# Substitutions in a minibinder against an octopus lipocalin-family protein

The target is a lipocalin/cytosolic fatty-acid binding domain-containing protein from Octopus.

Target sequence: MSIDLFRGKWKQGEELPENFEAFMDATGVYKDKRDQVSKIRFITDFDNDGDKWVCKISVEGMPEPKVYIYKFNEAYSSTDLMGTTFTCVVTKVADNKIQETITEWSDSEVITTREVQDDGTMTVVTSCKGVSFSSKFTKV

Starting binder sequence: SEKEKLKKEIEELFKELVKLAKELIKRGDDKKAAAAWLYFFFYADGIAYQAVFGEEADEESLRSAIDFLEDIVEELREELQ

Structure prediction before any mutation:
Amino acid sequence: MSIDLFRGKWKQGEELPENFEAFMDATGVYKDKRDQVSKIRFITDFDNDGDKWVCKISVEGMPEPKVYIYKFNEAYSSTDLMGTTFTCVVTKVADNKIQETITEWSDSEVITTREVQDDGTMTVVTSCKGVSFSSKFTKV
Amino acid sequence: SEKEKLKKEIEELFKELVKLAKELIKRGDDKKAAAAWLYFFFYADGIAYQAVFGEEADEESLRSAIDFLEDIVEELREELQ
């Protein structure tokens, strides 16, 4: 298997992230915001030309994505959708799993892993300081 | 225009949200709270982006995004006190 498993367009599923009830317990405010949060669906589109990767990230209904261009194992600096700056290194963990290590956003690293499962879905886990949430994406 | 004023207000609220969320995550004493704010940052980023850059954003949807972000910023301020 190879990282070519990631190439293509992926849509976030409609299910809530894992640990959502722990979030609701912690803040309470999220209970009345659940409908708004559930409507946001991220779309990722991976492509590559040799060792140069292009990742396009958007939300459903947007005409233009945010574009990230990088090489594995090389730091790049960019911004999230609303312009918050970060530095990122993308590494291969396994043939079906990559890790994105984000720094210079916070004093702590933010780590996102993307893993293509046997059923063809992609599990995306974002973590910081030992806490995490996860989402499932399907290829379209 | 009124839409541009509302979009600028959303951008300022999101900057404040980022500042407060980073501070709560940095403290790190309550893993459930830190997880909630990490999650909320990513989804609020999407909500704010959709509101500001969506071609069909109208004044009502911009005001709805502002109300959403104000509520979250208020909760973060309370958590940090």

Every structure and binding outcome here comes from prediction, and none has been measured.

1. How does leucine in place of Phe14 affect the starting binder? The variant is predicted to bind far worse and is set aside. Phe14, in the binder's first helix, rests against target Met82, and with leucine no reliable binding arrangement emerges. The aromatic ring may cover the methionine, or brace the binder's helices, in a way the smaller side chain cannot.

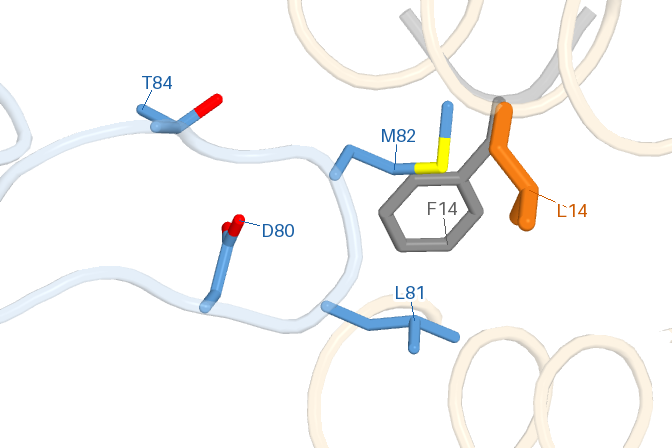
Leucine in place of Phe14 near target Asp80, Leu81, Met82 and Thr84, with the old side chain gray, the new one orange and target residues blue. Each close-up shows one of several predicted models, with close polar atoms joined by dashes; the discussion ignores those that don't recur across predictions.

2. Does proline in place of the binder's Ala48 strengthen binding? No, predicted binding gets much weaker. Ala48 also meets target Met82, from the second helix, and the variant cannot be placed with confidence. Proline lacks the backbone hydrogen that helices use for bonding, so it probably distorts this one. Alanine stays.

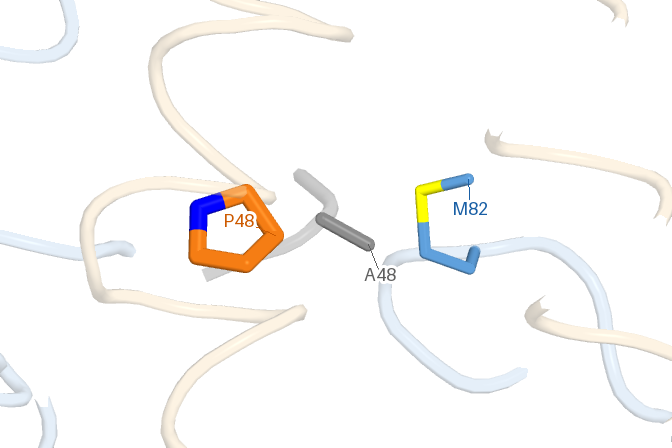
Proline in place of Ala48, overlaid on the earlier design's pose beside target Met82.

3. Do asparagine in place of Lys26, tryptophan in place of Phe41 and valine in place of Tyr43 improve the binder, or are they a liability? Together they are a predicted liability and are dropped. Asn26 gains hydrogen bonds to target Asp107 and Lys129, and Trp41 keeps the contact with target Trp105. Val43, however, reaches only target Val37, giving up tyrosine's hydrogen bonds to Gln12 and Ser135 and its contacts with Pro17, Ile40 and Phe42. That loss may outweigh the gains.

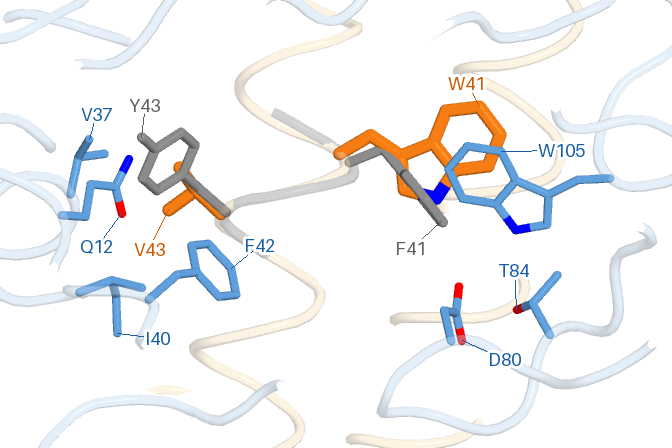
Valine in place of Tyr43 and tryptophan in place of Phe41, near target Gln12, Val37 and Trp105.

4. What do leucine in place of Lys31, leucine in place of Ala36 and phenylalanine in place of Tyr43 do to the binder? They weaken predicted binding and are not kept. Leu31 adds contact with target Lys129, while Leu36 loses target Tyr30. Lacking a hydroxyl, Phe43 cannot bond to target Gln12 or Ser135, and it also leaves target Ile40 and Phe42. No single substitution can be blamed.

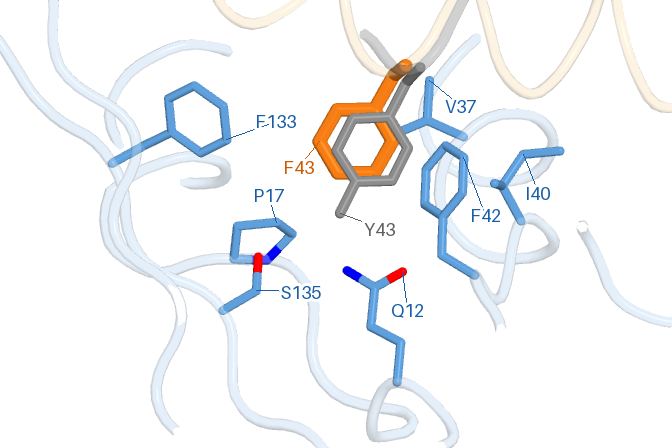
Phenylalanine in place of Tyr43, near target Gln12, Pro17, Val37 and Ser135.

5. How does a binder with glutamine in place of Phe68 compare with the best design so far? It is expected to fall far short, so phenylalanine stays. From the third helix, Phe68 lies against target Lys33, Gln36 and Val37, whereas the variant has no dependable modelled fit. A flexible, polar amide is probably a poor replacement for that broad nonpolar surface.

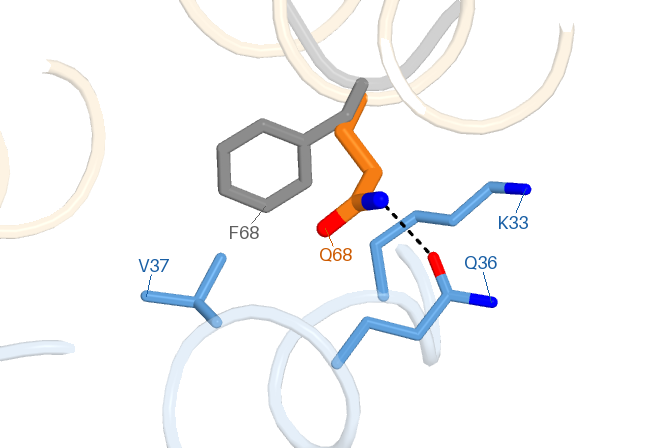
Glutamine in place of Phe68, beside target Lys33, Gln36 and Val37.

6. Do proline in place of Lys31, tyrosine in place of Leu38 and leucine in place of Gln50 strengthen the binder's hold? Yes, predicted binding strengthens, and all three are carried forward. Tyr38 keeps target Thr126 and trades Ser127 and Phe133 for Trp105 and Val110. Leu50 exchanges contact with target Val59 and a bond to the Glu60 backbone for contact with Met62. Pro31 only grazes the target and sits near the start of the second helix, where proline is more easily tolerated. Better nonpolar packing may explain the joint gain.

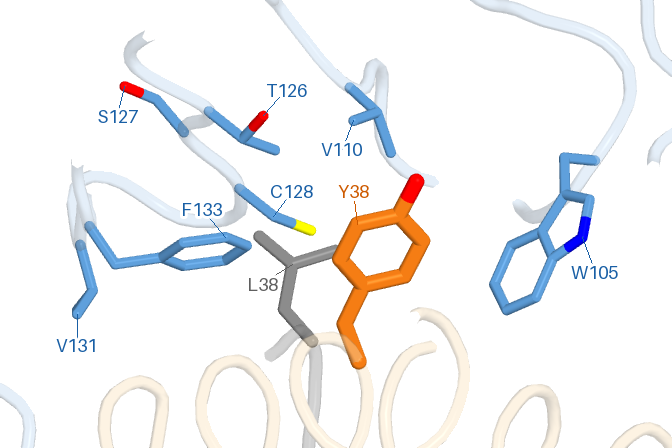
Tyrosine in place of Leu38, near target Trp105, Val110, Thr126 and Phe133.

7. Does leucine in place of the binder's Phe40 improve binding, or is it a liability? Neither; it is predicted to be neutral, and Phe40 stays. The ring contacts target Met24, Tyr30 and Lys33, while leucine merely brushes Val29 and Val37. Those ring contacts apparently contribute little.

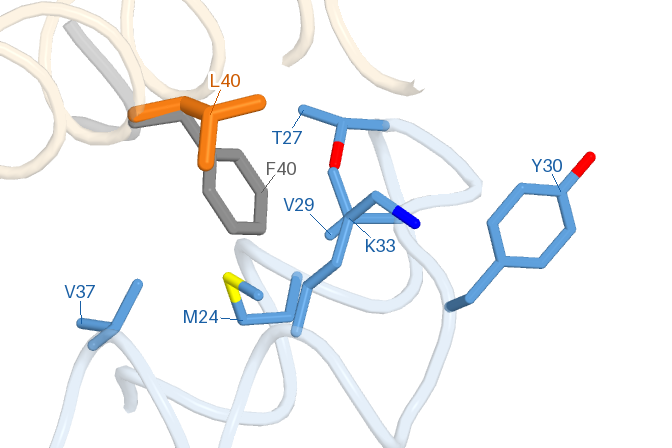
Leucine in place of Phe40, near target Met24, Tyr30 and Lys33.

8. What does alanine in place of the binder's Gly46 do to binding? It strengthens predicted binding and joins the best design so far. Glycine hardly reaches the target, but alanine's methyl group settles against target Ile40 and Phe42. Binder Glu55 also gains a backbone hydrogen bond to target Gly61. Alanine probably fills a small nonpolar gap while steadying the second helix.

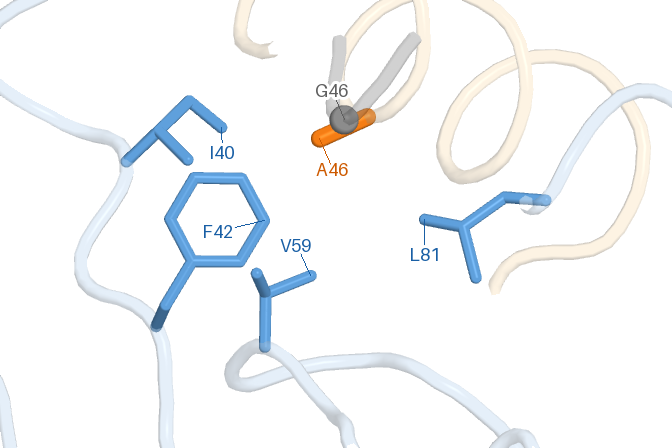
Alanine in place of Gly46, among target Ile40, Phe42, Val59 and Leu81.

9. How does the binder fare with glycine in place of Lys32, tyrosine in place of Trp37 and valine in place of Tyr38? It is expected to roughly match the best design so far, which stands. Gly32 nearly loses target Val131, and Tyr37 loses target Thr27. Val38 keeps target Trp105 and Val110 and adds Cys128 and Phe133, so gains and losses may cancel.

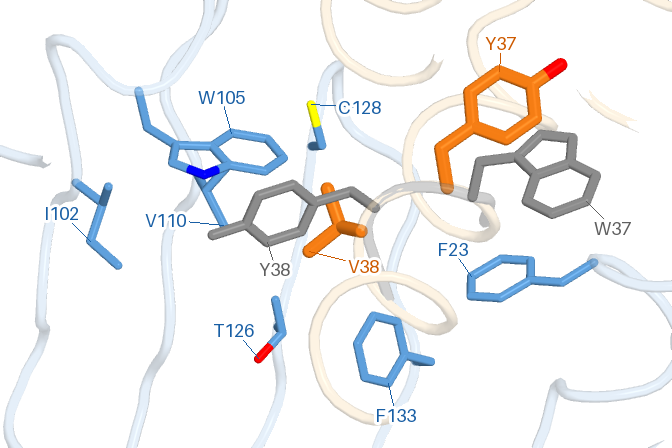
Valine in place of Tyr38 and tyrosine in place of Trp37, near target Phe23, Trp105, Val110 and Phe133.

10. With Ala46 now in the binder, does leucine in place of Phe40 strengthen binding? No, predicted binding stays about the same, and phenylalanine is retained. Here the ring touches target Val37, while leucine touches Tyr30. The shifting partners suggest a loosely fitted position that accepts either nonpolar side chain.

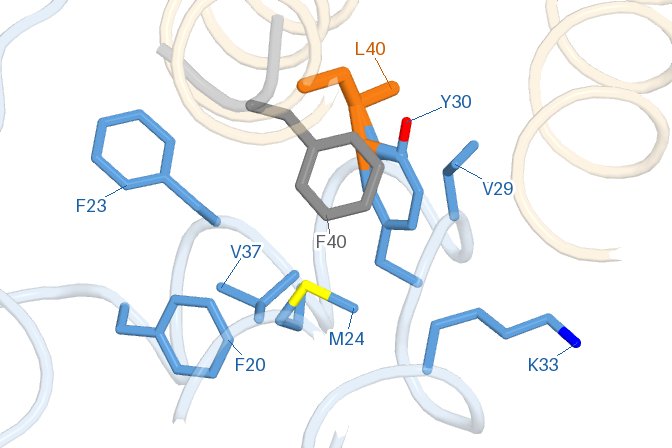
Leucine in place of Phe40, near target Phe20, Phe23, Tyr30 and Val37.

11. Do valine in place of Lys32, phenylalanine in place of Trp37 and tyrosine in place of Phe41 help the binder or hinder it? They improve predicted binding, and all three are kept. Val32 meets target Ala26 instead of Val131, and Phe37 reaches target Val29 as well as Thr27. Tyr41 stays against target Trp105 and, with its added hydroxyl, forms hydrogen bonds to Asp80 and Trp105. Binder Asp71 also gains a salt bridge to target Lys31. Both the polar and the nonpolar gains may contribute.

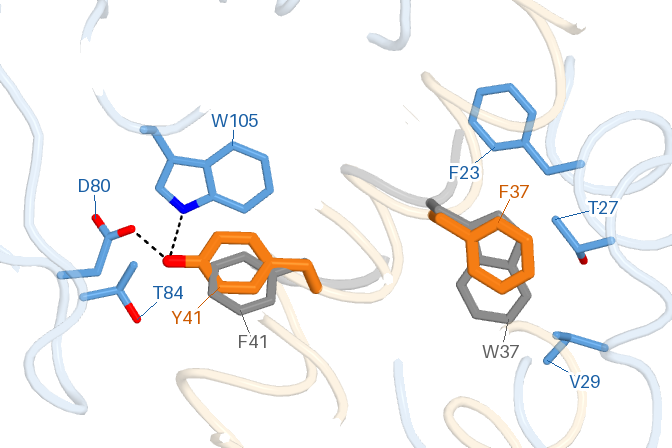
Tyrosine in place of Phe41 and phenylalanine in place of Trp37, near target Thr27, Val29, Asp80 and Trp105.

12. What does glutamine in place of the binder's Ala34 do to binding? It weakens predicted binding, so alanine stays. Glutamine lies against target Lys129, which alanine only skims, but binder Lys26, Val32 and Ala35 lose their respective contacts with target Asp107, Ala26 and Phe23. The longer side chain may nudge this end of the binder out of position.

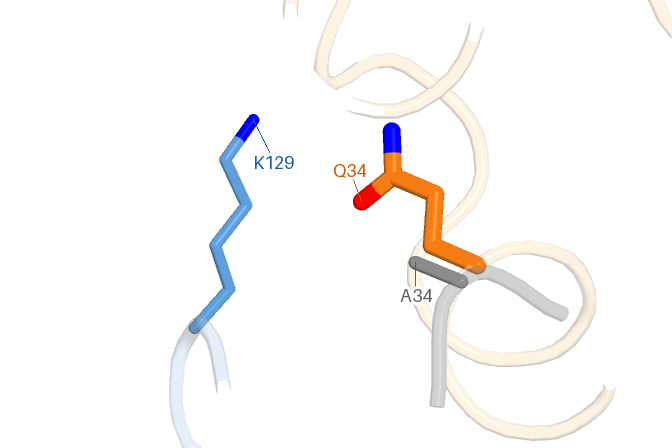
Glutamine in place of Ala34, beside target Lys129.

13. How do phenylalanine in place of Tyr38, phenylalanine in place of Tyr43 and histidine in place of Phe53 affect the binder? The variant is predicted to underperform the best design so far and is dropped. Phe38 adds contact with target Ser127 and Cys128, but Phe43 loses the hydrogen bond to target Gln12, and His53 leaves target Met82. Wider contact at position 38 does not appear to offset the other changes.

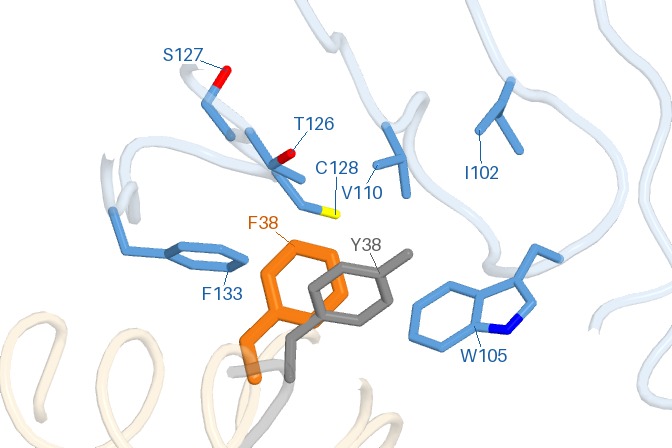
Phenylalanine in place of Tyr38, near target Trp105, Val110, Cys128 and Phe133.

14. Does isoleucine in place of the binder's Glu11 strengthen binding? No, computed binding holds about level, and Glu11 remains. Either side chain only brushes target Met82 from the first helix, probably too lightly for a more hydrophobic residue to help.

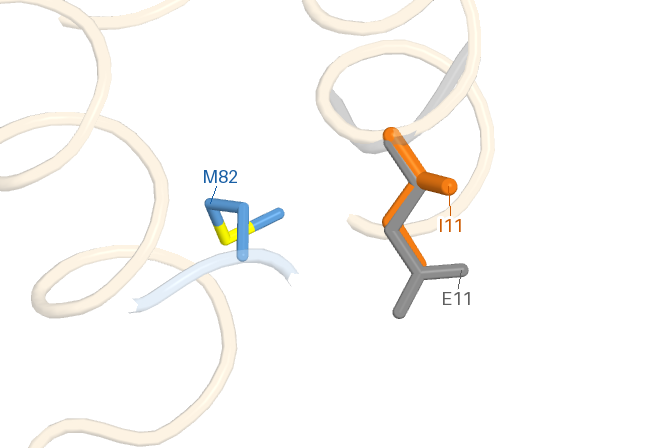
Isoleucine in place of Glu11, near target Met82.

15. Are arginine in place of Glu11, glutamate in place of Ala35 and leucine in place of Phe37 an improvement to the binder or a liability? They are a predicted liability, and none is kept. Arg11 remains peripheral. Glu35 forms a hydrogen bond to target Asn19 but loses alanine's contact with Phe23, while Leu37 lets go of target Thr27 and Val29. Adding a charge and removing a ring may both suit this largely nonpolar patch poorly.

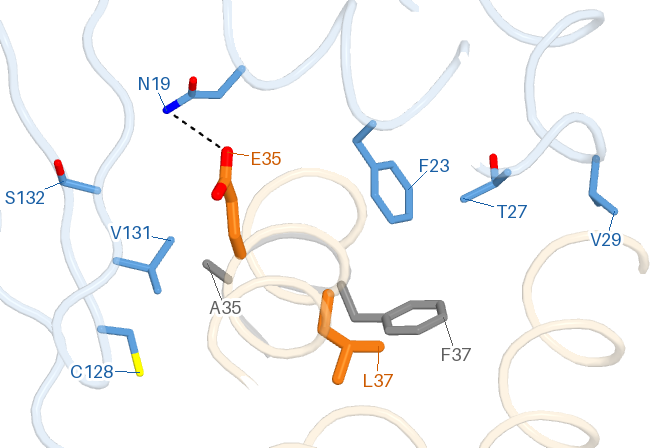
Glutamate in place of Ala35 and leucine in place of Phe37, near target Asn19, Phe23, Thr27 and Val29.

16. What do leucine in place of Tyr43, leucine in place of Phe53 and asparagine in place of Glu75 do to the binder? Nothing notable; predicted binding holds steady, and they are not adopted. Leu43 keeps target Val37 and Ile40 but loses Phe42 and the bond to Gln12. Leu53 leaves target Met82, and Asn75 adds target Thr27. The contacts do not readily explain why these losses cost so little.

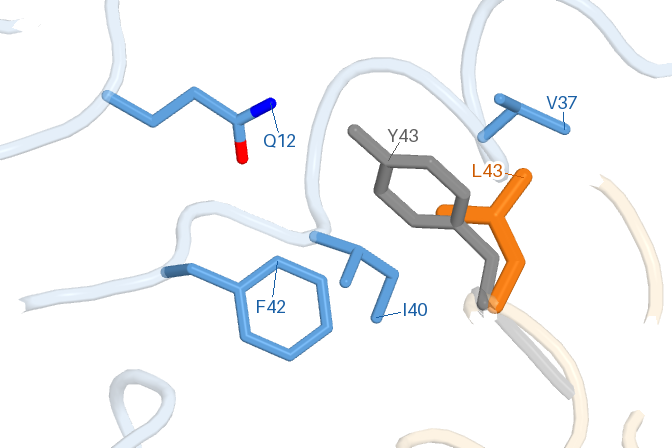
Leucine in place of Tyr43, near target Gln12, Val37, Ile40 and Phe42.

17. How does a binder with leucine in place of Ala21, tryptophan in place of Phe37 and methionine in place of Ala46 compare with the best design so far? It is expected to bind less well and is set aside. Leu21 reaches target Trp105, and Met46 extends beyond target Phe42 to Ile40, Val59, Met62 and Leu81. Yet Trp37 makes no lasting contact, and binder Leu50 and Glu55 both lose their links to target Gly61. Methionine may overfill its space, though its effect is not isolated.

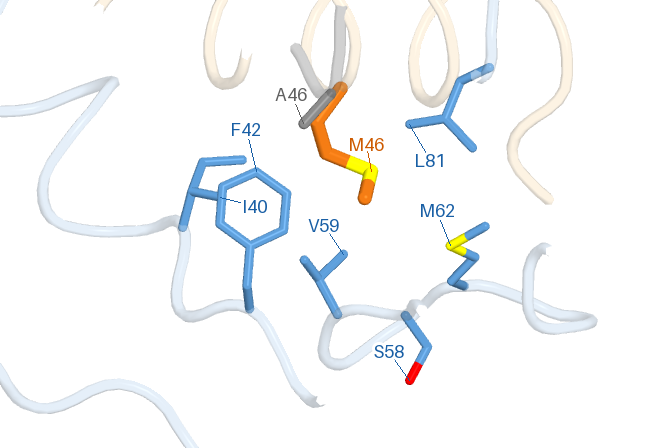
Methionine in place of Ala46, among target Ile40, Phe42, Val59, Met62 and Leu81.

18. Do proline in place of Asp45, aspartate in place of Glu55 and serine in place of Asp71 strengthen the binder's hold? No, predicted binding gets far weaker, and the variant is dropped. Despite the like charge of nearby target Asp80, Asp45 bonds to the backbone of target Leu81 and Met82. Glu55 meets target Gly61 and Pro63, and Asp71 forms salt bridges with target Lys31 and Lys33. The variant yields no trustworthy complex, plausibly because proline disrupts the second helix, although the other substitutions may contribute.

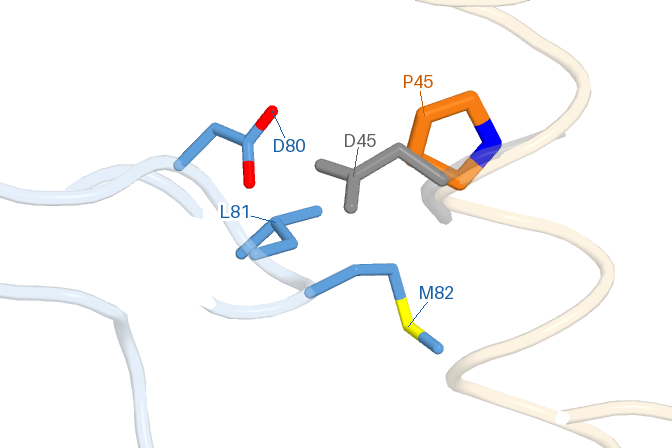
Proline in place of Asp45, beside target Asp80, Leu81 and Met82.

The best design overall is variant 11, which is predicted to bind far better than the start. It carries Pro31, Val32, Phe37, Tyr38, Tyr41, Ala46 and Leu50.

Final binder sequence: SEKEKLKKEIEELFKELVKLAKELIKRGDDPVAAAAFYYFYFYADAIAYLAVFGEEADEESLRSAIDFLEDIVEELREELQ

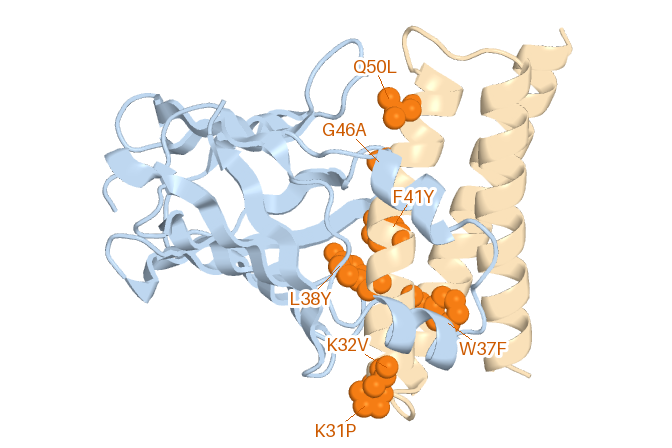
The whole final complex, with the target pale blue, the binder pale orange and side chains that differ from the start as orange spheres.

What does this target want from a binder? The predictions favor an aromatic-rich second helix, flanked by Phe14 against target Met82 and Phe68 against target Lys33, Gln36 and Val37. Along that helix they favor Phe37 against target Thr27 and Val29, Tyr38 and Tyr41 around target Trp105, and Leu50 near target Met62, although each arrives with other substitutions. Binder Tyr39, never varied, sits among target Phe20, Phe23 and Phe133. Small side chains suit the spaces between, with alanine preferred to glycine at binder position 46 and to glutamine at 34.

The modelled polar links include binder Tyr41 to target Asp80, binder Asp45 to the target backbone, and binder Asp71 to target Lys31 and Lys33. Tyrosine is the safer choice at binder position 43, though a variant with leucine holds level without the bond to target Gln12. Binder positions 11 and 40 tolerate the single substitutions tried. The predictions argue against proline deep in the second helix, against removing the rings at 14 and 68, and against bulk that gains local contact while displacing neighbors.